# Designing an antibody Fv against a bacterial DUF3718 domain-containing protein

Target sequence: MKIQHAFAALTLGCLSLGATAAMSPDVENKLIAVCKTGLSDSQVQFLSTMKEHRINETRVFPRLVCNGETFYDFAVSNGSNRTAERIARYLPGKVTIKDLAMNHADEMLYVEFDK

Starting Fv: VH: EVQLVQSGAEVKKPGASVKVSCKASGYNIFYSGMYWVRQAPGQGLEWIGEILAYSRKINFNEKFKSRATLTVDTSTSTAYLELSSLRSEDTAVYYCARGRTGGYWGQGTLVTVSS VL: DIQMTQSPSSLSASVGDRVTITCKASQNVKSFLAWFQQKPGKAPKGLIYSASRLHSGVPSRFSGSGSGTDFTLTISSLQPEDFATYYCQQVYSVPFTFGQGTKVEIK

Predicted starting complex, target first:
Amino acid sequence: MKIQHAFAALTLGCLSLGATAAMSPDVENKLIAVCKTGLSDSQVQFLSTMKEHRINETRVFPRLVCNGETFYDFAVSNGSNRTAERIARYLPGKVTIKDLAMNHADEMLYVEFDK
Amino acid sequence: EVQLVQSGAEVKKPGASVKVSCKASGYNIFYSGMYWVRQAPGQGLEWIGEILAYSRKINFNEKFKSRATLTVDTSTSTAYLELSSLRSEDTAVYYCARGRTGGYWGQGTLVTVSS
Amino acid sequence: DIQMTQSPSSLSASVGDRVTITCKASQNVKSFLAWFQQKPGKAPKGLIYSASRLHSGVPSRFSGSGSGTDFTLTISSLQPEDFATYYCQQVYSVPFTFGQGTKVEIK
């Protein structure tokens, strides 16, 4: 197991303090589906996924981490420019590492998929 | 930690082909695009193309499209650039980089094309 | 193709100076603009992506601004290690073109 894998799990807030306990399998599956919309720049897939799962974009997009990258960075890394623009609409203005890291690690939503 | 390690320097004759490898570690290469850049001696940076493994998309700078091949082997976490019909003006350092954010670069591979 | 034009092509500055480099795109690239630093014999190093977002580990003296066609990289207080060539790149429309570079020399 790589340190970055364990680090991501640990930053979700001391595994013993509730990282995994904060997320049901159903919520995790919805967030994985959200992450996967960052892979192909399909606006249809993006919009239908948010509608289907009733995603609160304002609460989810700033907090979501997909395979170790923020959702925005994950979309950019996968060439999903239009999707990244949509995600950015829901992010706070200027984002710094301090703003993202927040003192509440349990407020970030970490998912990993297709191990 | 994210690392991109490229294959060693190559010396080729005009008309030959070269295949440069880029081994990624610290992330899943299937879920992050890989792009390729070159730099001729004393010159600026020139984007060659990108491969987005998940979406099965390859985008090229048209200048290279007829001679360049981009592939990814997810089982070895390695991306490849193959450039055929080499000319002396193809002499350059070739770089791989993770996705469109450009935060992680390989160390470069010098390809020298001379008679 | 979208042409990226940097200004100036080179500059000389002293340690502690505020340095400003501009990049103009021939077409609207929205915020899909990156800045890189390159030292002789080394790979480029990402500084800024998406016009204004700092890469991890990049000193806070670096900042990026702009959108559309006009972009700026600012070094608020030049340090000796900032002697390098700087490139902008648009990643909005294929092919993802670079500016011609700006060489920063320390007096």
């Amino acid at each position: 197991m790589k340190i970055q894998h364990a680090f991501a799990a640990l930053t979700l807030g001391c595994l013993s303090l509730g990282a995994t306990a904060a997320m049901s399998p159903d919520v995790e599956n919805k967030l994985i589906a959200v992450c996967k919309t960052g892979l192909s720049d399909s606006q249809v897939q993006f919009l239908s996924t948010m509608k289907e799962h009733r995603i609160n974009e304002t609460r989810v997009f700033p907090r979501l981490v997909c395979n170790g990258e923020t959702f925005y960075d994950f979309a950019v890394s996968n060439g999903s420019n239009r999707t990244a623009e949509r995600i950015a609409r829901y992010l706070p203005g200027k984002v710094t590492i301090k703003d993202l890291a927040m003192n509440h690690a349990d407020e970030m939503l970490y998912v990993e998929f297709d191990k | 930690e994210v690392q991109l390690v490229q294959s060693g320097a190559e010396v080729k004759k005009p008309g030959a082909s070269v295949k440069v490898s880029c081994k990624a570690s610290g992330y899943n290469i299937f879920y992050s695009g890989m792009y390729w850049v070159r730099q001729a001696p004393g010159q600026g940076l020139e984007w060659i193309g990108e491969i987005l493994a998940y979406s099965r998309k390859i985008n090229f700078n048209e200048k290279f499209k007829s001679r360049a091949t981009l592939t990814v082997d997810t089982s070895t976490s390695t991306a490849y650039l193959e450039l055929s019909s080499l000319r002396s003006e193809d002499t350059a350092v070739y770089y791989c980089a993770r996705g469109r954010t450009g935060g992680y670069w390989g160390q470069g591979t010098l390809v020298t094309v001379s008679s | 193709d979208i042409q990226m034009t940097q200004s100036p092509s080179s500059l000389s500055a002293s340690v502690g100076d505020r340095v400003t480099i501009t990049c103009k795109a021939s077409q609207n690239v929205k915020s899909f603009l990156a800045w890189f630093q390159q030292k002789p014999g080394k790979a480029p190093k990402g500084l800024i992506y998406s016009a204004s977002r700092l890469h991890s580990g990049v000193p806070s003296r670096f900042s990026g601004s702009g959108s559309g066609t006009d972009f700026t990289l600012t070094i608020s207080s030049l340090q000796p290690e900032d002697f390098a060539t700087y490139y902008c790149q648009q990643v909005y429309s294929v092919p993802f073109t670079f500016g011609q570079g700006t060489k920063v020399e320390i007096k």

However plausible they look, the structures and binding effects described here are computed predictions, not measurements.

## The first and second heavy-chain loops

The first candidate puts proline in place of Ala53 in the heavy chain (HC; the light chain is LC, and each is numbered sequentially). This CDR-H2 alanine has no lasting contact with the target. The calculation favors the substitution, and the candidate becomes the current lead. Proline makes no lasting contact either, so any benefit is probably indirect: its ring restricts the backbone and may steady the loop between HC Leu52 and Tyr54, which both touch the target.

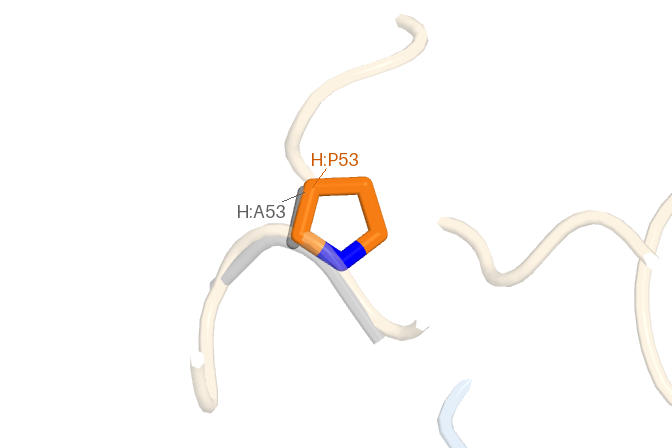
Proline in place of HC Ala53, with the old side chain gray and the new one orange; target residues, blue in other close-ups, are too distant to appear. In every panel, a dashed line is a polar contact in that particular model; only those that persist from model to model count as bonds in the text.

Next come threonine in place of HC Asn28 and leucine in place of HC Ser55. The asparagine hydrogen-bonds to the backbone of target Asp114, while the serine grazes target Leu39. The pair is strongly disfavored and is dropped. No reliable binding arrangement emerges. Threonine may be too short to replace asparagine's bond, but its effect cannot be separated from leucine's.

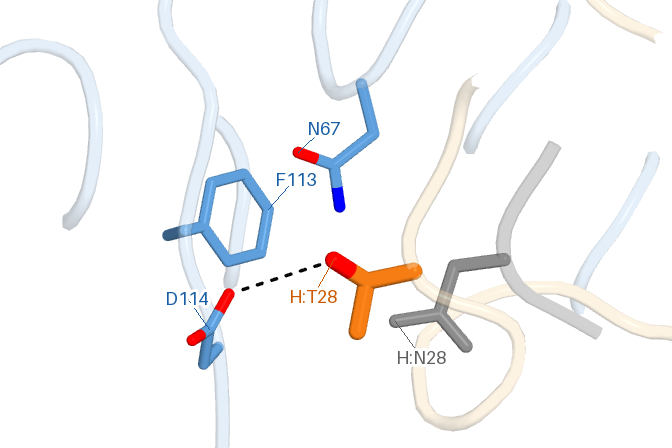
Threonine in place of HC Asn28, with target Asn67, Phe113 and Asp114.

Isoleucine in place of HC Gly33 alters a CDR-H1 residue whose backbone hydrogen-bonds to that of target Ser77. The calculation strongly disfavors it, so the current lead stands. The Fv shifts and the isoleucine rests against target Thr70. HC Asn28 and Tyr31 lose their bonds to target Asp114, and HC Arg100 loses its bond to target Asn81. In this sequence context, the branched side chain seems not to fit without displacing the binder.

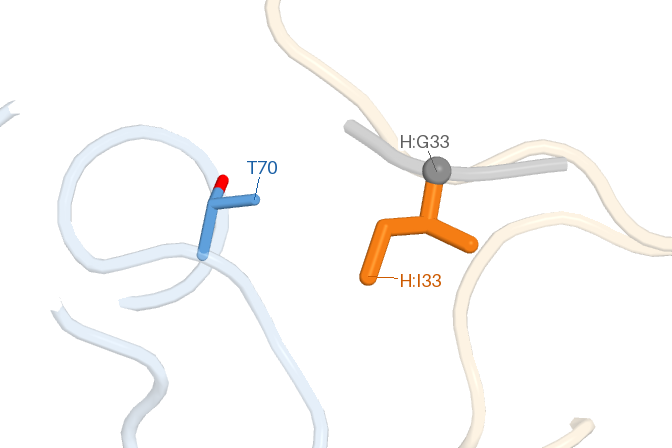
Isoleucine in place of HC Gly33 beside target Thr70, with the earlier binder overlaid on the new pose.

Another candidate combines leucine in place of HC Gly33, asparagine in place of HC Tyr54 and glutamate in place of LC Phe32. The glycine bonds to target Ser77, the tyrosine lies against target Leu39, and the phenylalanine covers target Asn81 and Glu85. This set is heavily disfavored and is discarded. The Fv docks differently, with the leucine on target Glu69, the asparagine bonded to the backbone of target Pro62, and the glutamate without a steady partner. Lost aromatic packing and repulsion from target Glu85 are both plausible causes.

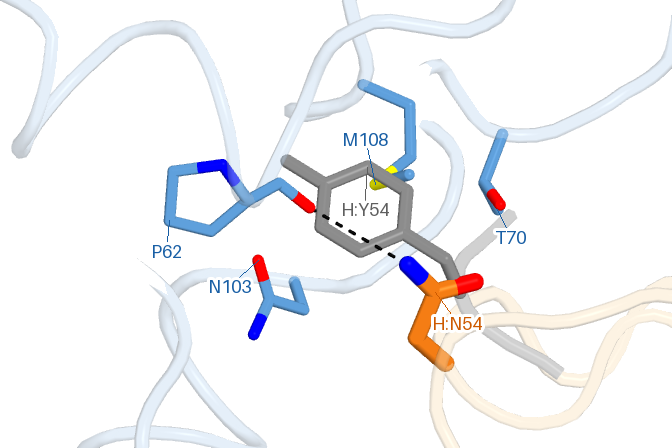
Asparagine in place of HC Tyr54, with target Pro62, Thr70, Asn103 and Met108 and the earlier binder overlaid on the new pose.

Now threonine in place of HC Asn28, isoleucine in place of HC Gly33 and leucine in place of HC Ser55 are tried together. The original residues meet target Asp114, Ser77 and, faintly, Leu39, respectively. The combination is strongly disfavored, leaving the current lead unchanged. In a different pose, the threonine has no steady contact, the isoleucine meets target Thr70, and the leucine lies against target Pro62, Arg63 and Met108. This new packing apparently does not make up for leaving the original arrangement.

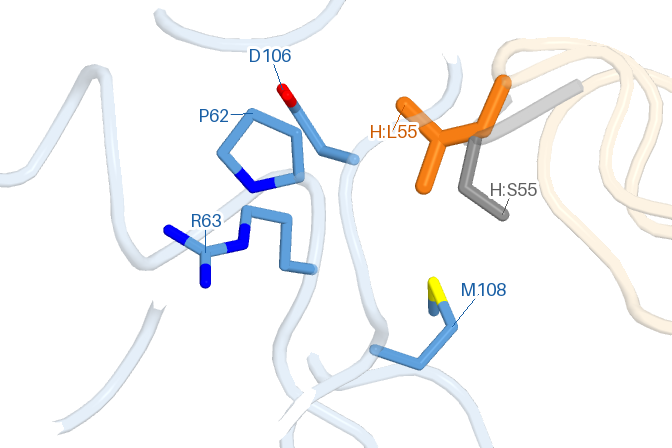
Leucine in place of HC Ser55, with target Pro62, Arg63, Asp106 and Met108 and the earlier binder overlaid on the new pose.

## The target surface from Ser77 to Glu85

The next candidate has arginine in place of HC Phe30, arginine in place of LC Lys30 and threonine in place of LC Val94. Of the old residues, only the lysine steadily engages the target, packing against Glu85 and forming a salt bridge with it. The calculation favors the set, and all three substitutions enter the current lead. LC Arg30 keeps the salt bridge, while the other two still have no regular partner. Arginine's broad guanidinium group may suit the carboxylate, and a less hydrophobic periphery may help, but no single substitution can take the credit.

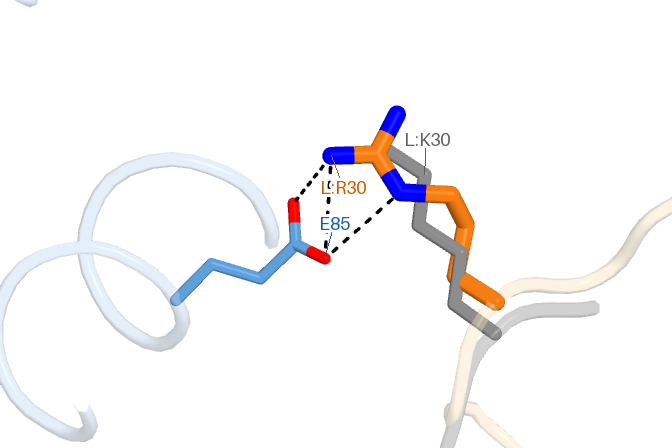
Arginine in place of LC Lys30, with target Glu85.

Consider serine in place of HC Tyr31, tyrosine in place of HC Ser32 and asparagine in place of HC Arg100. HC Tyr31 nestles among target Leu39, Phe74, Phe113 and Asp114, hydrogen-bonding to Asp114 and, through its backbone, to target Asn78. HC Ser32 brushes target Ser77 and Asn78, and HC Arg100 lies on target Gly79 and bonds to Asn81. The candidate is strongly disfavored and is set aside. The Fv cannot be placed with confidence. Serine is unlikely to fill the space that HC Tyr31 leaves, although the other substitutions may matter too.

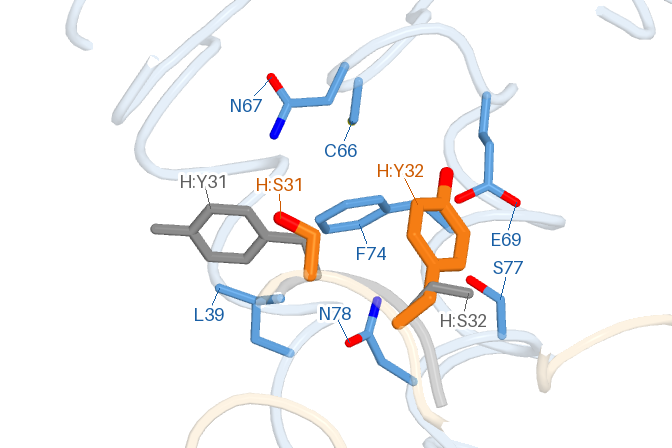
Serine in place of HC Tyr31 and tyrosine in place of HC Ser32, overlaid on the earlier pose near target residues including Leu39, Phe74, Ser77 and Asn78.

Threonine in place of HC Arg100 and isoleucine in place of LC Val91 both alter partners of target Asn81. The arginine bonds to it while resting on target Gly79, and the valine bonds to it through its backbone. The calculation disfavors this pair by a wide margin, and neither is kept. There is no dependable pose to inspect. Threonine lacks arginine's reach, and the larger isoleucine might crowd its neighbors; either could contribute.

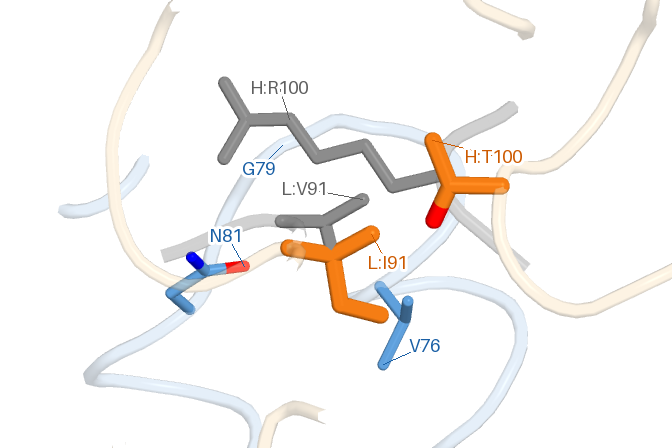
Threonine in place of HC Arg100 and isoleucine in place of LC Val91, overlaid on the earlier pose with target Val76, Gly79 and Asn81.

A light-chain candidate has proline in place of LC Leu54, which has no regular target contact, and arginine in place of LC Tyr92, which just reaches target Asn81. The calculation is essentially indifferent, and the current lead stays. The proline remains out of contact and the arginine only skims Asn81, consistent with these side chains contributing little in this pose.

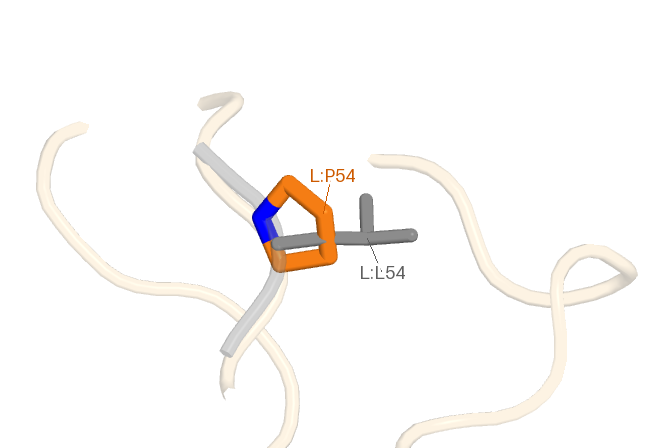
Proline in place of LC Leu54, with no target residue near enough to draw.

Isoleucine in place of HC Gly33 returns, now with leucine in place of LC Phe96. The glycine has its backbone bond to target Ser77, and the phenylalanine has no steady target contact. This candidate is favored and becomes the current lead.

The pose shifts, and HC Ile33 packs against target Asn78 and bonds to it through its backbone. HC Asn28 gains a bond to the backbone of target Phe113, and HC Leu52 moves from target Gly79 to Leu39. HC Arg100 trades its bond to target Asn81 for a backbone-to-backbone bond with target Ser77. Since the same isoleucine is strongly disfavored in earlier candidates, context evidently matters. The smaller LC residue 96 may make room between the chains, but the arginines and threonine adopted in the meantime could also play a part.

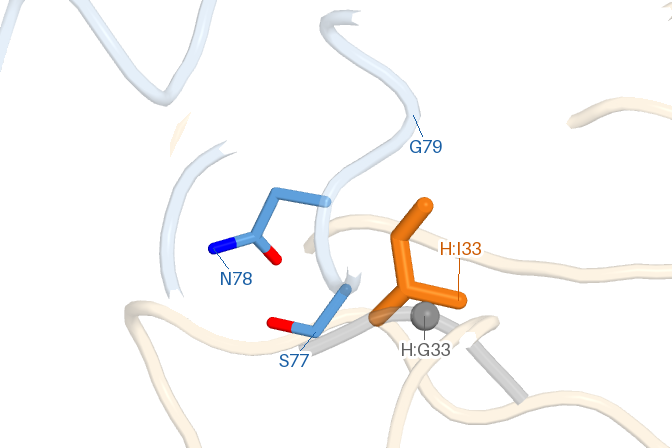
Isoleucine in place of HC Gly33, with target Ser77, Asn78 and Gly79.

## The heavy-chain loops around target Leu39 and Asn78

The following candidate carries isoleucine in place of HC Arg30, leucine in place of HC Ile33 and alanine in place of HC Ser55. The arginine lightly touches target Asp114, HC Ile33 holds target Asn78, and the serine now has no steady partner. The calculation strongly disfavors the trio, which is not retained. The Fv adopts another pose, with HC Ile30 against target Lys94 and Val95 and the backbone of HC Leu33 bonded to target Asp73. Leucine's different branching may fit poorly, or the new isoleucine may encourage a competing arrangement.

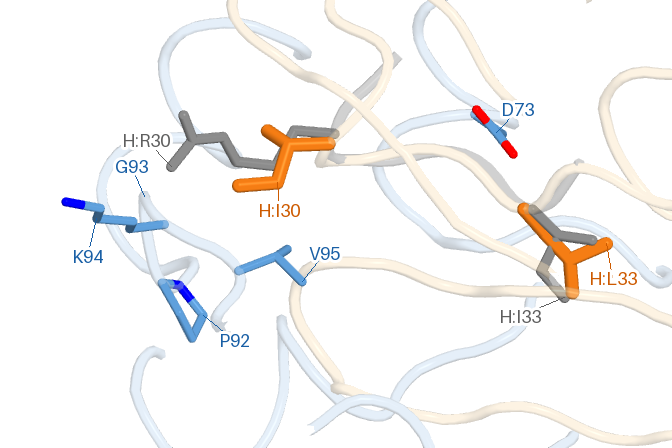
Leucine in place of HC Ile33 and isoleucine in place of HC Arg30, near target residues including Asp73, Lys94 and Val95, with the earlier binder overlaid on the new pose.

Next are phenylalanine in place of HC Tyr54, tyrosine in place of HC Arg100 and arginine in place of LC Tyr92. HC Tyr54 rests on target Leu39, HC Arg100 lies along target Ser77 and Gly79 with a backbone bond to Ser77, and the backbone of LC Tyr92 now bonds to target Asn81. The set is heavily disfavored, and the current lead holds. No trustworthy pose results. A rigid ring replacing the flexible arginine is a reasonable suspect, since HC position 54 loses only a hydroxyl and LC Arg92 is tolerated in an earlier context, but this is not tested alone.

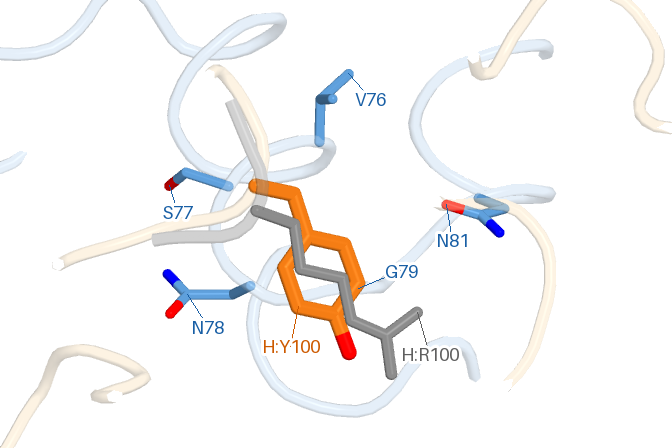
Tyrosine in place of HC Arg100, overlaid on the earlier pose with target Val76, Ser77, Asn78, Gly79 and Asn81.

## The light-chain contacts and their heavy-chain neighbors

Phenylalanine in place of LC Tyr92 removes the hydroxyl from a residue whose backbone bonds to target Asn81. It is neither clearly favored nor disfavored, and the tyrosine stays. Phenylalanine keeps that bond, although LC Val91 loses its own to the same asparagine. The hydroxyl appears dispensable, as expected for a main-chain contact.

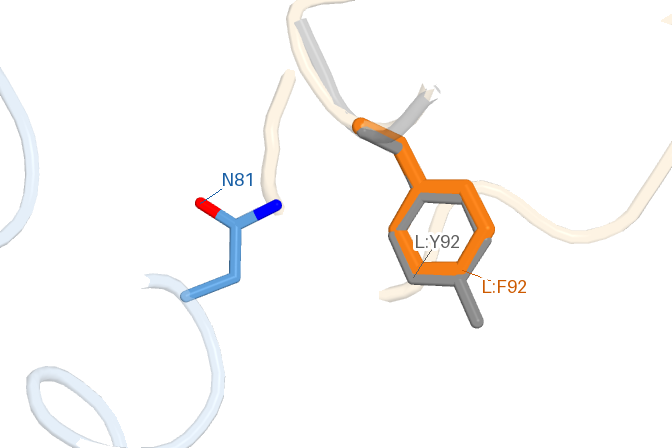
Phenylalanine in place of LC Tyr92, with target Asn81.

Another candidate brings tryptophan in place of HC Ile33, methionine in place of HC Tyr54 and aspartate in place of LC Ser50. The isoleucine engages target Asn78, the tyrosine touches target Leu39, and the serine both packs against and hydrogen-bonds to target Tyr72. The calculation strongly disfavors the combination, and it is left behind. With no credible pose, the cause is uncertain: tryptophan's bulk, the lost ring beside Leu39 and a new negative charge near target Asp73 are all possibilities.

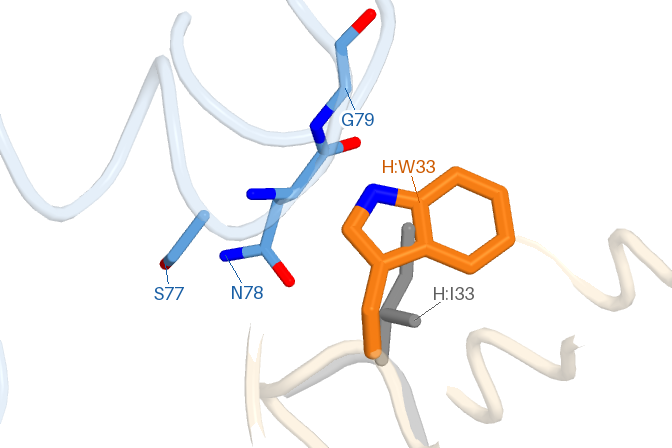
Tryptophan in place of HC Ile33, overlaid on the earlier pose with target Ser77, Asn78 and Gly79.

Tryptophan in place of LC Phe32 enlarges the ring that lies across target Asn81 and Glu85. This single substitution is strongly disfavored, so phenylalanine remains. The pose shifts and the tryptophan finds no steady contact. HC Asn28 loses its bond to target Phe113, HC Leu52 leaves target Leu39, and LC Ser50 no longer packs against target Tyr72. The indole is probably too large for this site, with consequences across both chains.

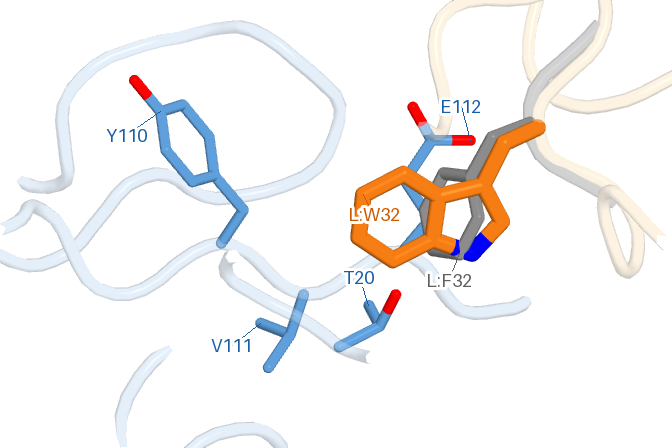
Tryptophan in place of LC Phe32, with target Thr20, Tyr110, Val111 and Glu112 and the earlier binder overlaid on the new pose.

## The interface as a whole

The best design is the candidate that introduces HC Ile33 with LC Leu96. It also carries HC Arg30, HC Pro53, LC Arg30 and LC Thr94. The calculation strongly favors it over the start and predicts its interface with confidence.

Final Fv: VH: EVQLVQSGAEVKKPGASVKVSCKASGYNIRYSIMYWVRQAPGQGLEWIGEILPYSRKINFNEKFKSRATLTVDTSTSTAYLELSSLRSEDTAVYYCARGRTGGYWGQGTLVTVSS VL: DIQMTQSPSSLSASVGDRVTITCKASQNVRSFLAWFQQKPGKAPKGLIYSASRLHSGVPSRFSGSGSGTDFTLTISSLQPEDFATYYCQQVYSTPLTFGQGTKVEIK

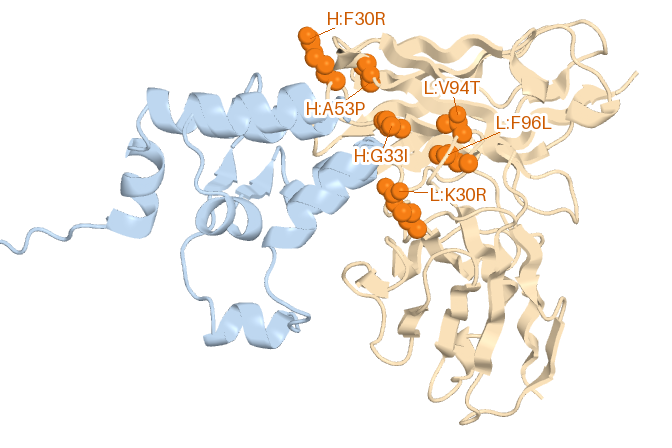
The final complex, with the target pale blue, the binder pale orange and side chains that differ from the start as orange spheres.

The predictions favor a binder that covers the target's hydrophobic patch, with HC Tyr31 against Leu39, Phe74 and Phe113, and HC Leu52 and Tyr54 also on Leu39. Along target Val76 to Gly79, they favor close packing and backbone hydrogen bonds, supplied between them by HC Ile33, Arg100 and Thr101. That isoleucine is favored only in a background that includes LC Leu96, so the two are best carried together.

The favored design also meets the target's acids with positive side chains, HC Arg98 at Glu69 and LC Arg30 at Glu85. LC Tyr49, Ser50 and Arg53 offer polar groups and packing to target Tyr72 and Asp73. Target Asn81 takes a phenylalanine-sized ring from LC position 32 and backbone bonds from LC positions 91 and 92, the latter tolerating some side-chain variety.

The predictions argue most directly against tryptophan at LC position 32. They also disfavor every candidate that replaces HC Asn28, Tyr31, Tyr54, Ser55 or Arg100, or puts an acid at LC position 32 or 50, though that evidence comes only from combined substitutions.